Interviewer: The target is a nuclear transport factor 2 family protein from Bradyrhizobium.

Target sequence: MSSFDAMAAALDWLDAYRASDLSIDDLYTVDAQILCGCGGEKAMSGSLKRKSYWRARFIDKPAGDLIDLADCGGEIVAVTYRTPQDVVQATLSFDADSGLISLHRCGPL

Starting minibinder: NPIPRAVALRFLEELHRRHPEAFERYYALFREEIARKGEPYRPEDFVRFILENDPRYRELYEEAAN

Computed backbone of the complex, before any changes:
Amino acid sequence: MSSFDAMAAALDWLDAYRASDLSIDDLYTVDAQILCGCGGEKAMSGSLKRKSYWRARFIDKPAGDLIDLADCGGEIVAVTYRTPQDVVQATLSFDADSGLISLHRCGPL
Amino acid sequence: NPIPRAVALRFLEELHRRHPEAFERYYALFREEIARKGEPYRPEDFVRFILENDPRYRELYEEAAN
Repeated sequence: MSSFDAMAAALDWLDAYRASDLSIDDLYTVDAQILCGCGGEKAMSGSLKRKSYWRARFIDKPAGDLIDLADCGGEIVAVTYRTPQDVVQATLSFDADSGLISLHRCGPL
Repeated sequence: NPIPRAVALRFLEELHRRHPEAFERYYALFREEIARKGEPYRPEDFVRFILENDPRYRELYEEAAN
């Protein structure tokens, strides 16, 4: 049985986030969307828009301590982590064949 | 003895960083175990599973607990 380890992938994602490394975008599929719910849902599709999101995020909300890591089934992981302002939950949906993030939902708790 | 979630998460982060092949191996085994039992995934239970199956990681657990 071939199994993808979404939990390990989510930890790799958090490590890249903490490192403020734009190569974090390499963890996303080409057409992956980041959906930010912070005042209305906005979709960032494609590498250019996702990298713009990450450049801003690294400055505004660097990631700190991991607060929770939840296997939601269906290759979906919810990562709850601390930022300087708040606690944020990111829901990462992985494409099991590629091991890459196809959908990333993010918002404060 | 229940394992606190914060300790379990620190242990799993360090196990993944230091021993990625062991993390992958035990995660595959644990998923089979909880599927057989019909149980949900929980990080605390995964850590307990690792420590019961491999005492070499007990010291890493003590580091995470401190």

Designer: Every structure and outcome here comes from a prediction, and none from a laboratory measurement.

Interviewer: What does Glu24Thr, in the binder's second helix, do?

Designer: It is computed to be strongly favorable. Glutamate only grazes the target's Asp5, whereas threonine rests against it and forms a hydrogen bond. A small, neutral hydroxyl group probably suits that acidic neighbor better than another negative charge. This variant becomes the working design.

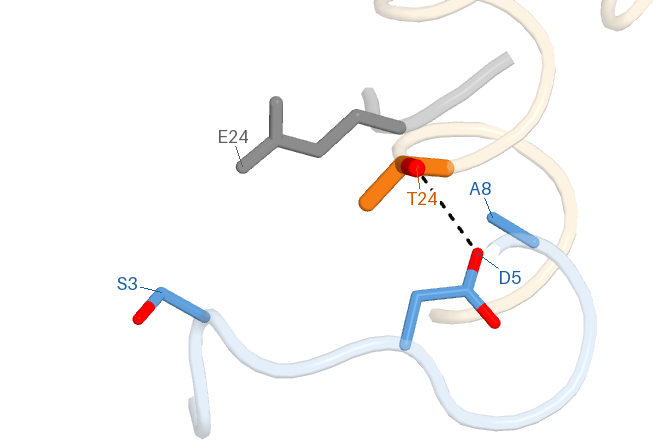
Glu24Thr, with the old side chain in gray, the new one in orange, and target residues Ser3, Asp5 and Ala8 in blue. These views use one predicted model apiece and draw its polar contacts as dashes; the text goes by what most predictions agree on, which may be fewer bonds.

Interviewer: How about Arg17His, in the first helix?

Designer: That is expected to hurt, so arginine stays. Arginine forms a salt bridge with the target's Asp15, although it lies near the target's positive Arg18. Histidine still touches Asp15 and hydrogen-bonds to it, which apparently does not make up for the charge pairing.

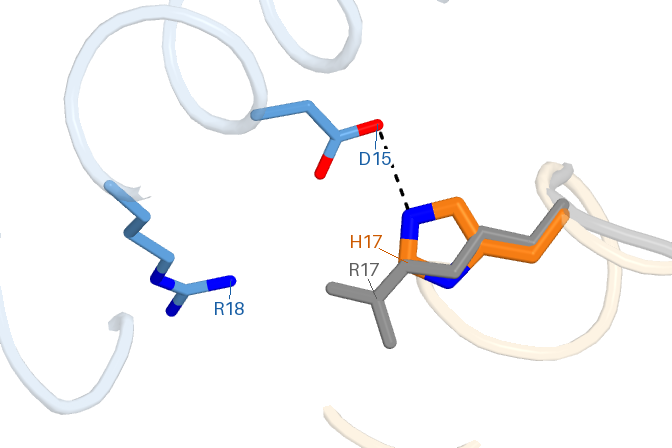
Arg17His beside target residues Asp15 and Arg18.

Interviewer: And Leu9Gln, in the same helix?

Designer: The computed effect is strongly unfavorable. Leucine lies across the target's Leu66, Ile67 and Asp68, and with glutamine the binder cannot be placed reliably. A polar amide is probably a poor cover for this partly hydrophobic stretch.

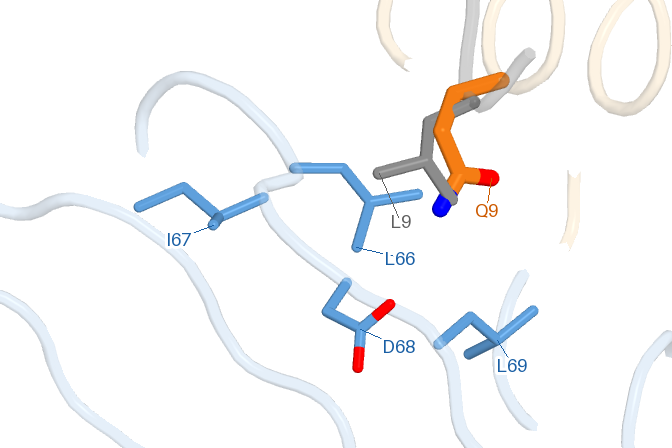
Leu9Gln with target residues Leu66 through Leu69.

Interviewer: What happens with Pro43Val, in the third helix?

Designer: It is expected to help, and joins the working design. Both residues only brush the target's Asp68 and Leu69, but the binder's loop residue Tyr41 gains a hydrogen bond to the backbone of that Leu69. Replacing the rigid proline may let the neighboring loop settle differently.

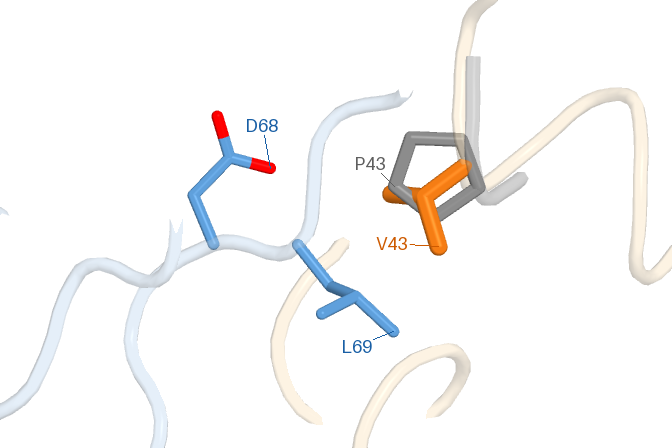
Pro43Val near target residues Asp68 and Leu69.

Interviewer: How does Glu13Arg fare, in the first helix?

Designer: It is expected to hurt badly. Glutamate forms a salt bridge with the target's Arg18 and leans on its Leu66, despite the target's acidic Asp15 nearby. Arginine leaves no dependable binding arrangement, plausibly because attraction to Arg18 turns into repulsion.

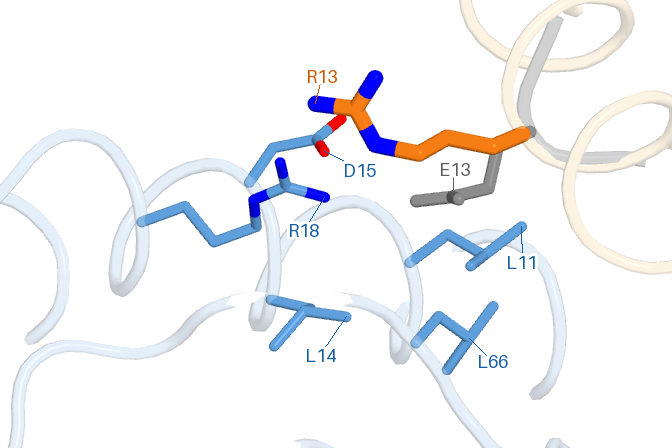
Glu13Arg among target residues Leu11, Leu14, Asp15, Arg18 and Leu66.

Interviewer: What about His16Thr, a turn further along?

Designer: This variant is computed to be highly unfavorable. Histidine sits against the target's Ala8 and Leu11 and hydrogen-bonds to its Asp12. With threonine the binder's placement becomes uncertain, perhaps because the shorter side chain cannot span those partners.

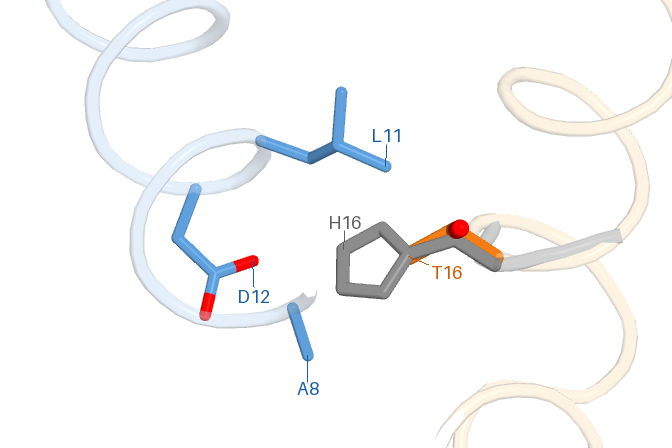
His16Thr laid onto the earlier design's pose, with target residues Ala8, Leu11 and Asp12.

Interviewer: And Ile34Ala, in the second helix?

Designer: It is computed to be favorable and is carried forward. Neither residue has a lasting contact with the target, and the binder's Tyr41 loses its hydrogen bond to the target's Leu69 backbone. The contacts do not explain this gain.

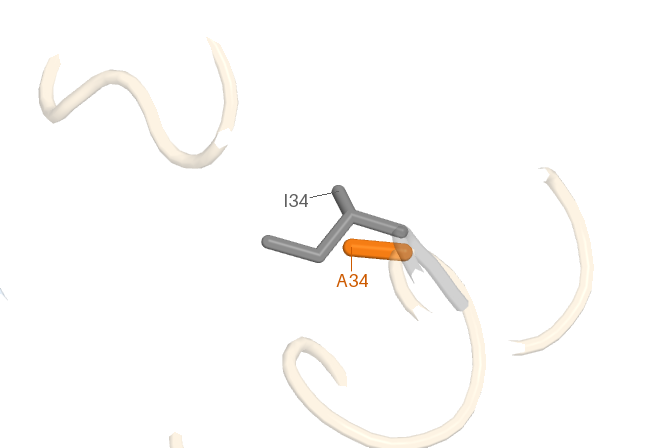
Ile34Ala, with no target residue close enough to be drawn.

Interviewer: What does Arg31Lys do in that helix?

Designer: The mutation is expected to help, so the working design takes it on. Arginine forms a salt bridge with the target's Asp71, which lysine hardly reaches, and the binder's Thr24 loses its hydrogen bond to the target's Asp5. Here too, the contacts offer no reason for the improvement.

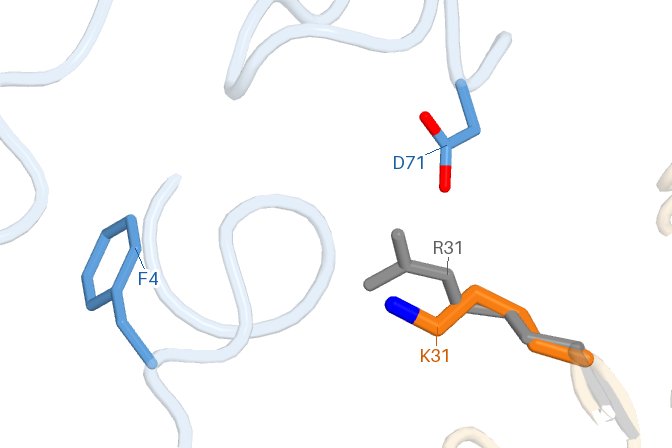
Arg31Lys with target residues Phe4 and Asp71.

Interviewer: How does Glu13Arg behave with Ala34 and Lys31 now in the binder?

Designer: It is again computed to be strongly unfavorable. The glutamate that pairs with the target's Arg18 is gone, and no trustworthy pose emerges. The same result in two backgrounds suggests that the problem is local to this position.

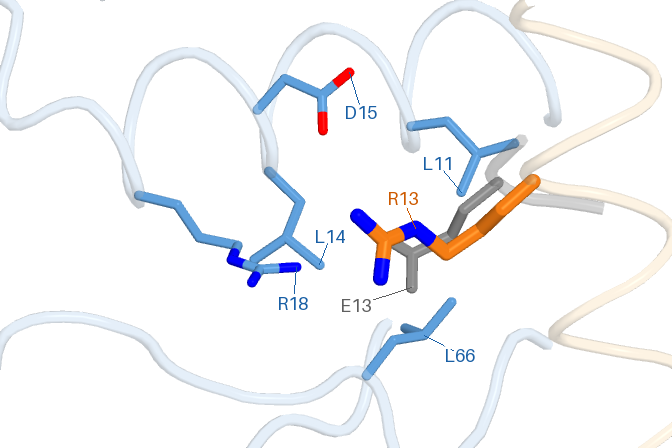
Glu13Arg with target residues Leu11, Leu14, Asp15, Arg18 and Leu66.

Interviewer: What about Tyr27Phe, in the second helix?

Designer: That is expected to hurt a great deal. Phenylalanine keeps the ring's contacts with the target's Met7 and Asp71 but lacks the hydroxyl that hydrogen-bonds to Asp71. The binder's Thr24 and Tyr41 gain hydrogen bonds to the target's Asp5 and Asp71, respectively, without making up the loss, so this particular hydroxyl appears important.

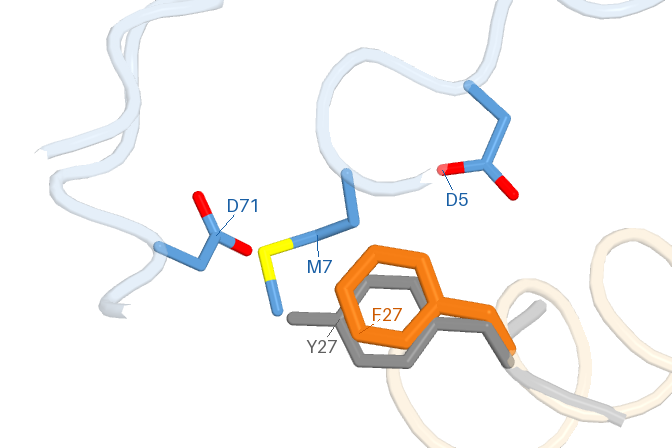
Tyr27Phe beside target residues Asp5, Met7 and Asp71.

Interviewer: And Leu9Pro, back in the first helix?

Designer: A large unfavorable effect is computed. Proline still meets the target's Leu66 and Ile67, but no longer its Asp68. The binder's Arg5 also stops resting against Asp68, and its His16 loses a hydrogen bond to the target's Ala8 backbone, although its Thr24 regains the bond to the target's Asp5. Proline covers less surface than leucine and, lacking a backbone NH, may distort the helix.

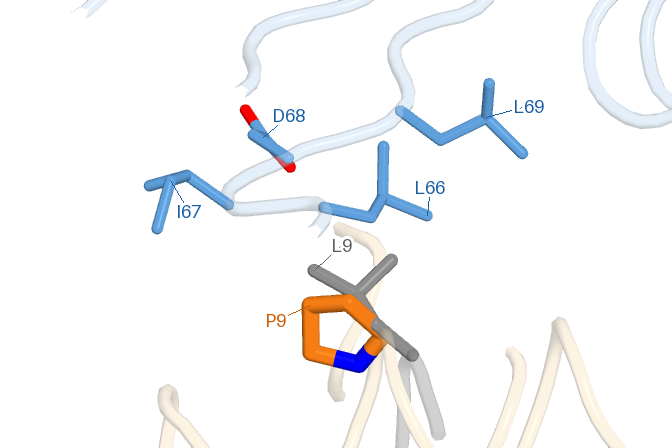
Leu9Pro alongside target residues Leu66 through Leu69.

Interviewer: What comes of Leu12Phe, in the same binder helix?

Designer: It is expected to hurt substantially. Leucine only skims the target's Leu11, while phenylalanine presses against the target's Met7, Leu11 and Leu69. Meanwhile, the binder's Arg5 loses its close fit with the target's Asp68. The bulky ring may gain its contacts by nudging the helix out of position.

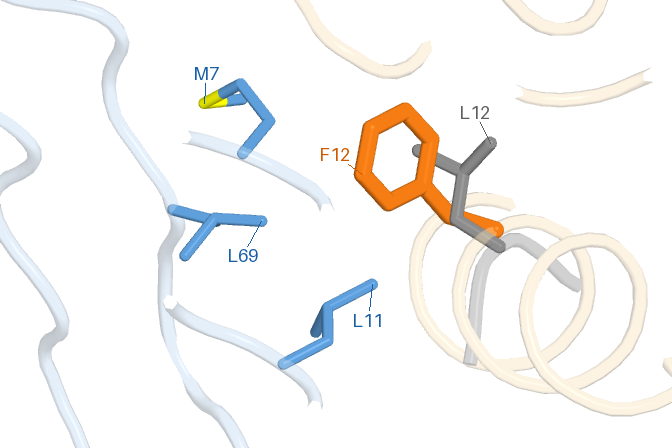
Leu12Phe with target residues Met7, Leu11 and Leu69.

Interviewer: How about His16Phe?

Designer: It is computed to be very unfavorable. Phenylalanine touches the target's Ala8, Leu11 and Asp12 as histidine does, but cannot make histidine's hydrogen bonds to Asp12 and the Ala8 backbone. The binder's Arg5 also loses its packing against the target's Asp68, though the binder's Glu13 is no longer near the target's like-charged Asp15. Together with the threonine variant, this suggests that the position needs both reach and hydrogen bonding.

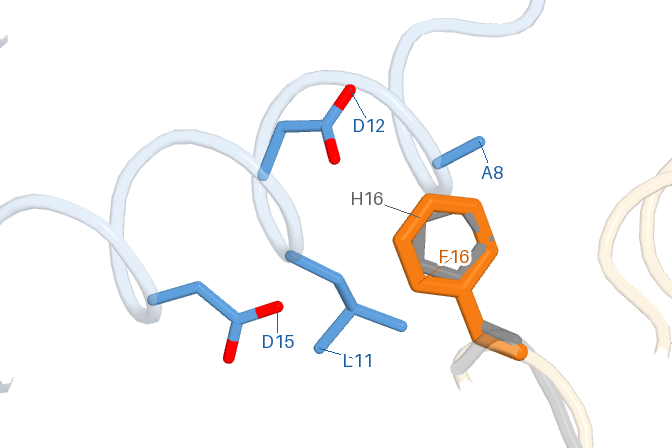
His16Phe among target residues Ala8, Leu11, Asp12 and Asp15.

Interviewer: What does Glu13Leu do?

Designer: This mutation is expected to hurt severely. Leucine keeps the contact with the target's Leu66 and removes the like charge beside its Asp15, and the binder's Thr24 recovers its hydrogen bond to the target's Asp5. However, the salt bridge to the target's Arg18 disappears. Since neutral and positive replacements both fare poorly, that pairing is probably what matters.

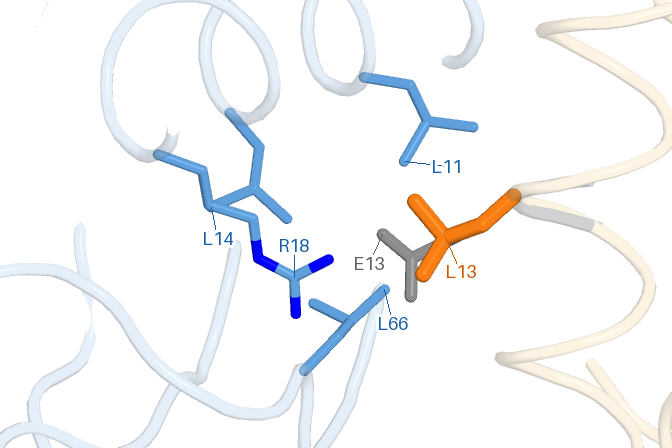
Glu13Leu near target residues Leu11, Leu14, Arg18 and Leu66.

Interviewer: And Phe23Trp, in the second helix?

Designer: The change is computed to be strongly unfavorable. Both rings lie against the target's Met7, Ala8 and Leu11, and tryptophan adds a hydrogen bond to its Asp5. But the binder's Leu9 loses contact with the target's Asp68, and the binder's His16 loses its bond to the Ala8 backbone. The larger ring may crowd the interface and loosen it elsewhere.

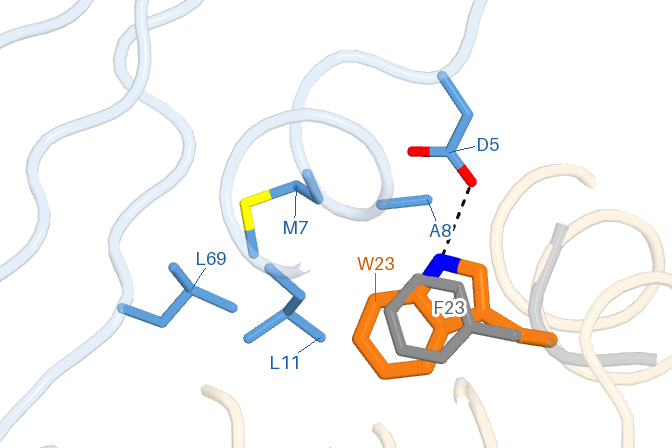
Phe23Trp with target residues Asp5, Met7, Ala8, Leu11 and Leu69.

Interviewer: What happens with Thr24Glu, which restores the starting residue?

Designer: It is expected to hurt, so threonine remains. Threonine sits against the target's Asp5, while glutamate makes only glancing contact with the target's Ser3 and Asp5. The working design has no hydrogen bond here, so threonine's advantage may lie in its fit and lack of negative charge.

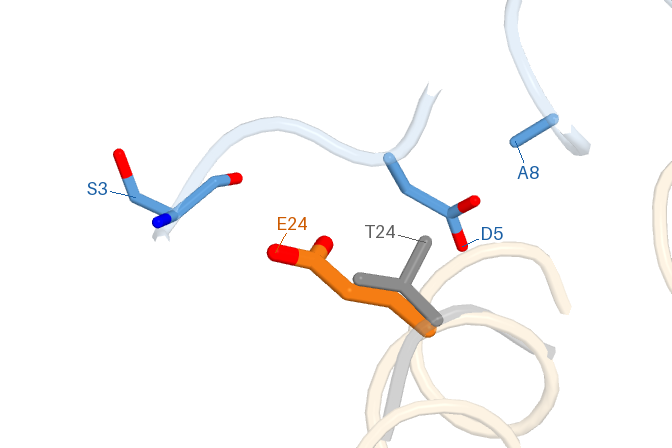
Thr24Glu beside target residues Ser3, Asp5 and Ala8.

Interviewer: How does Tyr27Val fare?

Designer: It is computed to be highly unfavorable. Valine touches the target's Asp5 but gives up tyrosine's contacts with the target's Met7 and Asp71, including the hydrogen bond. The binder's Tyr41 picks up a contact with Met7, which is not enough. Like phenylalanine, valine cannot bring a hydroxyl to Asp71, a likely shared cause.

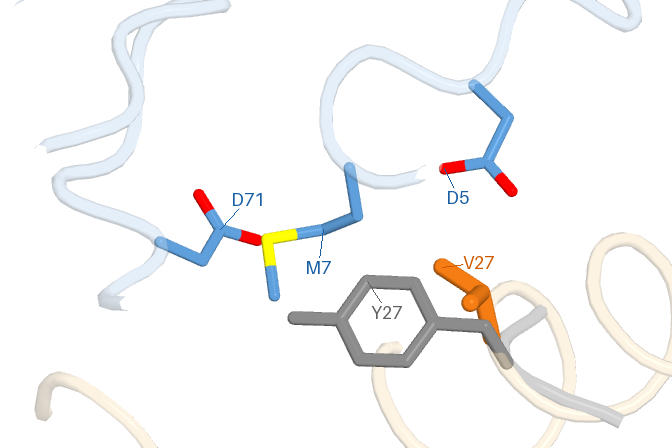
Tyr27Val with target residues Asp5, Met7 and Asp71.

Interviewer: Which design ranks best overall?

Designer: The working design carrying Glu24Thr/Arg31Lys/Ile34Ala/Pro43Val. Together these mutations are computed to be strongly favorable relative to the start, and the interface is predicted with confidence.

Its sequence: NPIPRAVALRFLEELHRRHPEAFTRYYALFKEEAARKGEPYRVEDFVRFILENDPRYRELYEEAAN

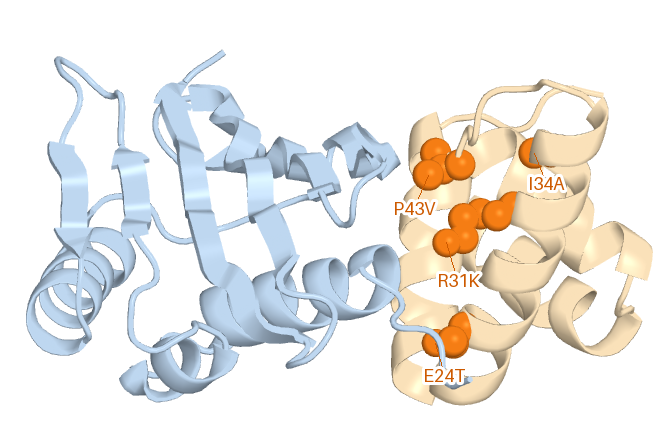
The whole final complex, with the target in pale blue, the binder in pale orange, and side chains that differ from the start as orange spheres.

Interviewer: What does this target want from a binder?

Designer: On the binder's first helix, the predictions favor complementary charges, with Arg5, Glu13 and Arg17 facing the target's Asp68, Arg18 and Asp15, respectively. They also favor a hydrophobic leucine at position 9, over the target's Leu66 to Asp68, and a histidine at 16 that hydrogen-bonds to the target's Ala8 and Asp12.

On the second helix, they favor a phenylalanine-sized ring at 23 against the target's Met7, Ala8 and Leu11, a small neutral threonine at 24 beside its Asp5, and a tyrosine at 27 whose hydroxyl reaches its Asp71. The binder's Tyr41 and Val43 add contacts with the target's Asp71 and Leu69, while the binder's Lys31 and Ala34 are preferred for reasons the contacts leave open.

The predictions argue against glutamine or proline at 9, giving up the charge at 13 or 17, an acid at 24, losing the hydrogen bonds at 16 or 27, and extra bulk at 12 or 23, even when it adds contacts.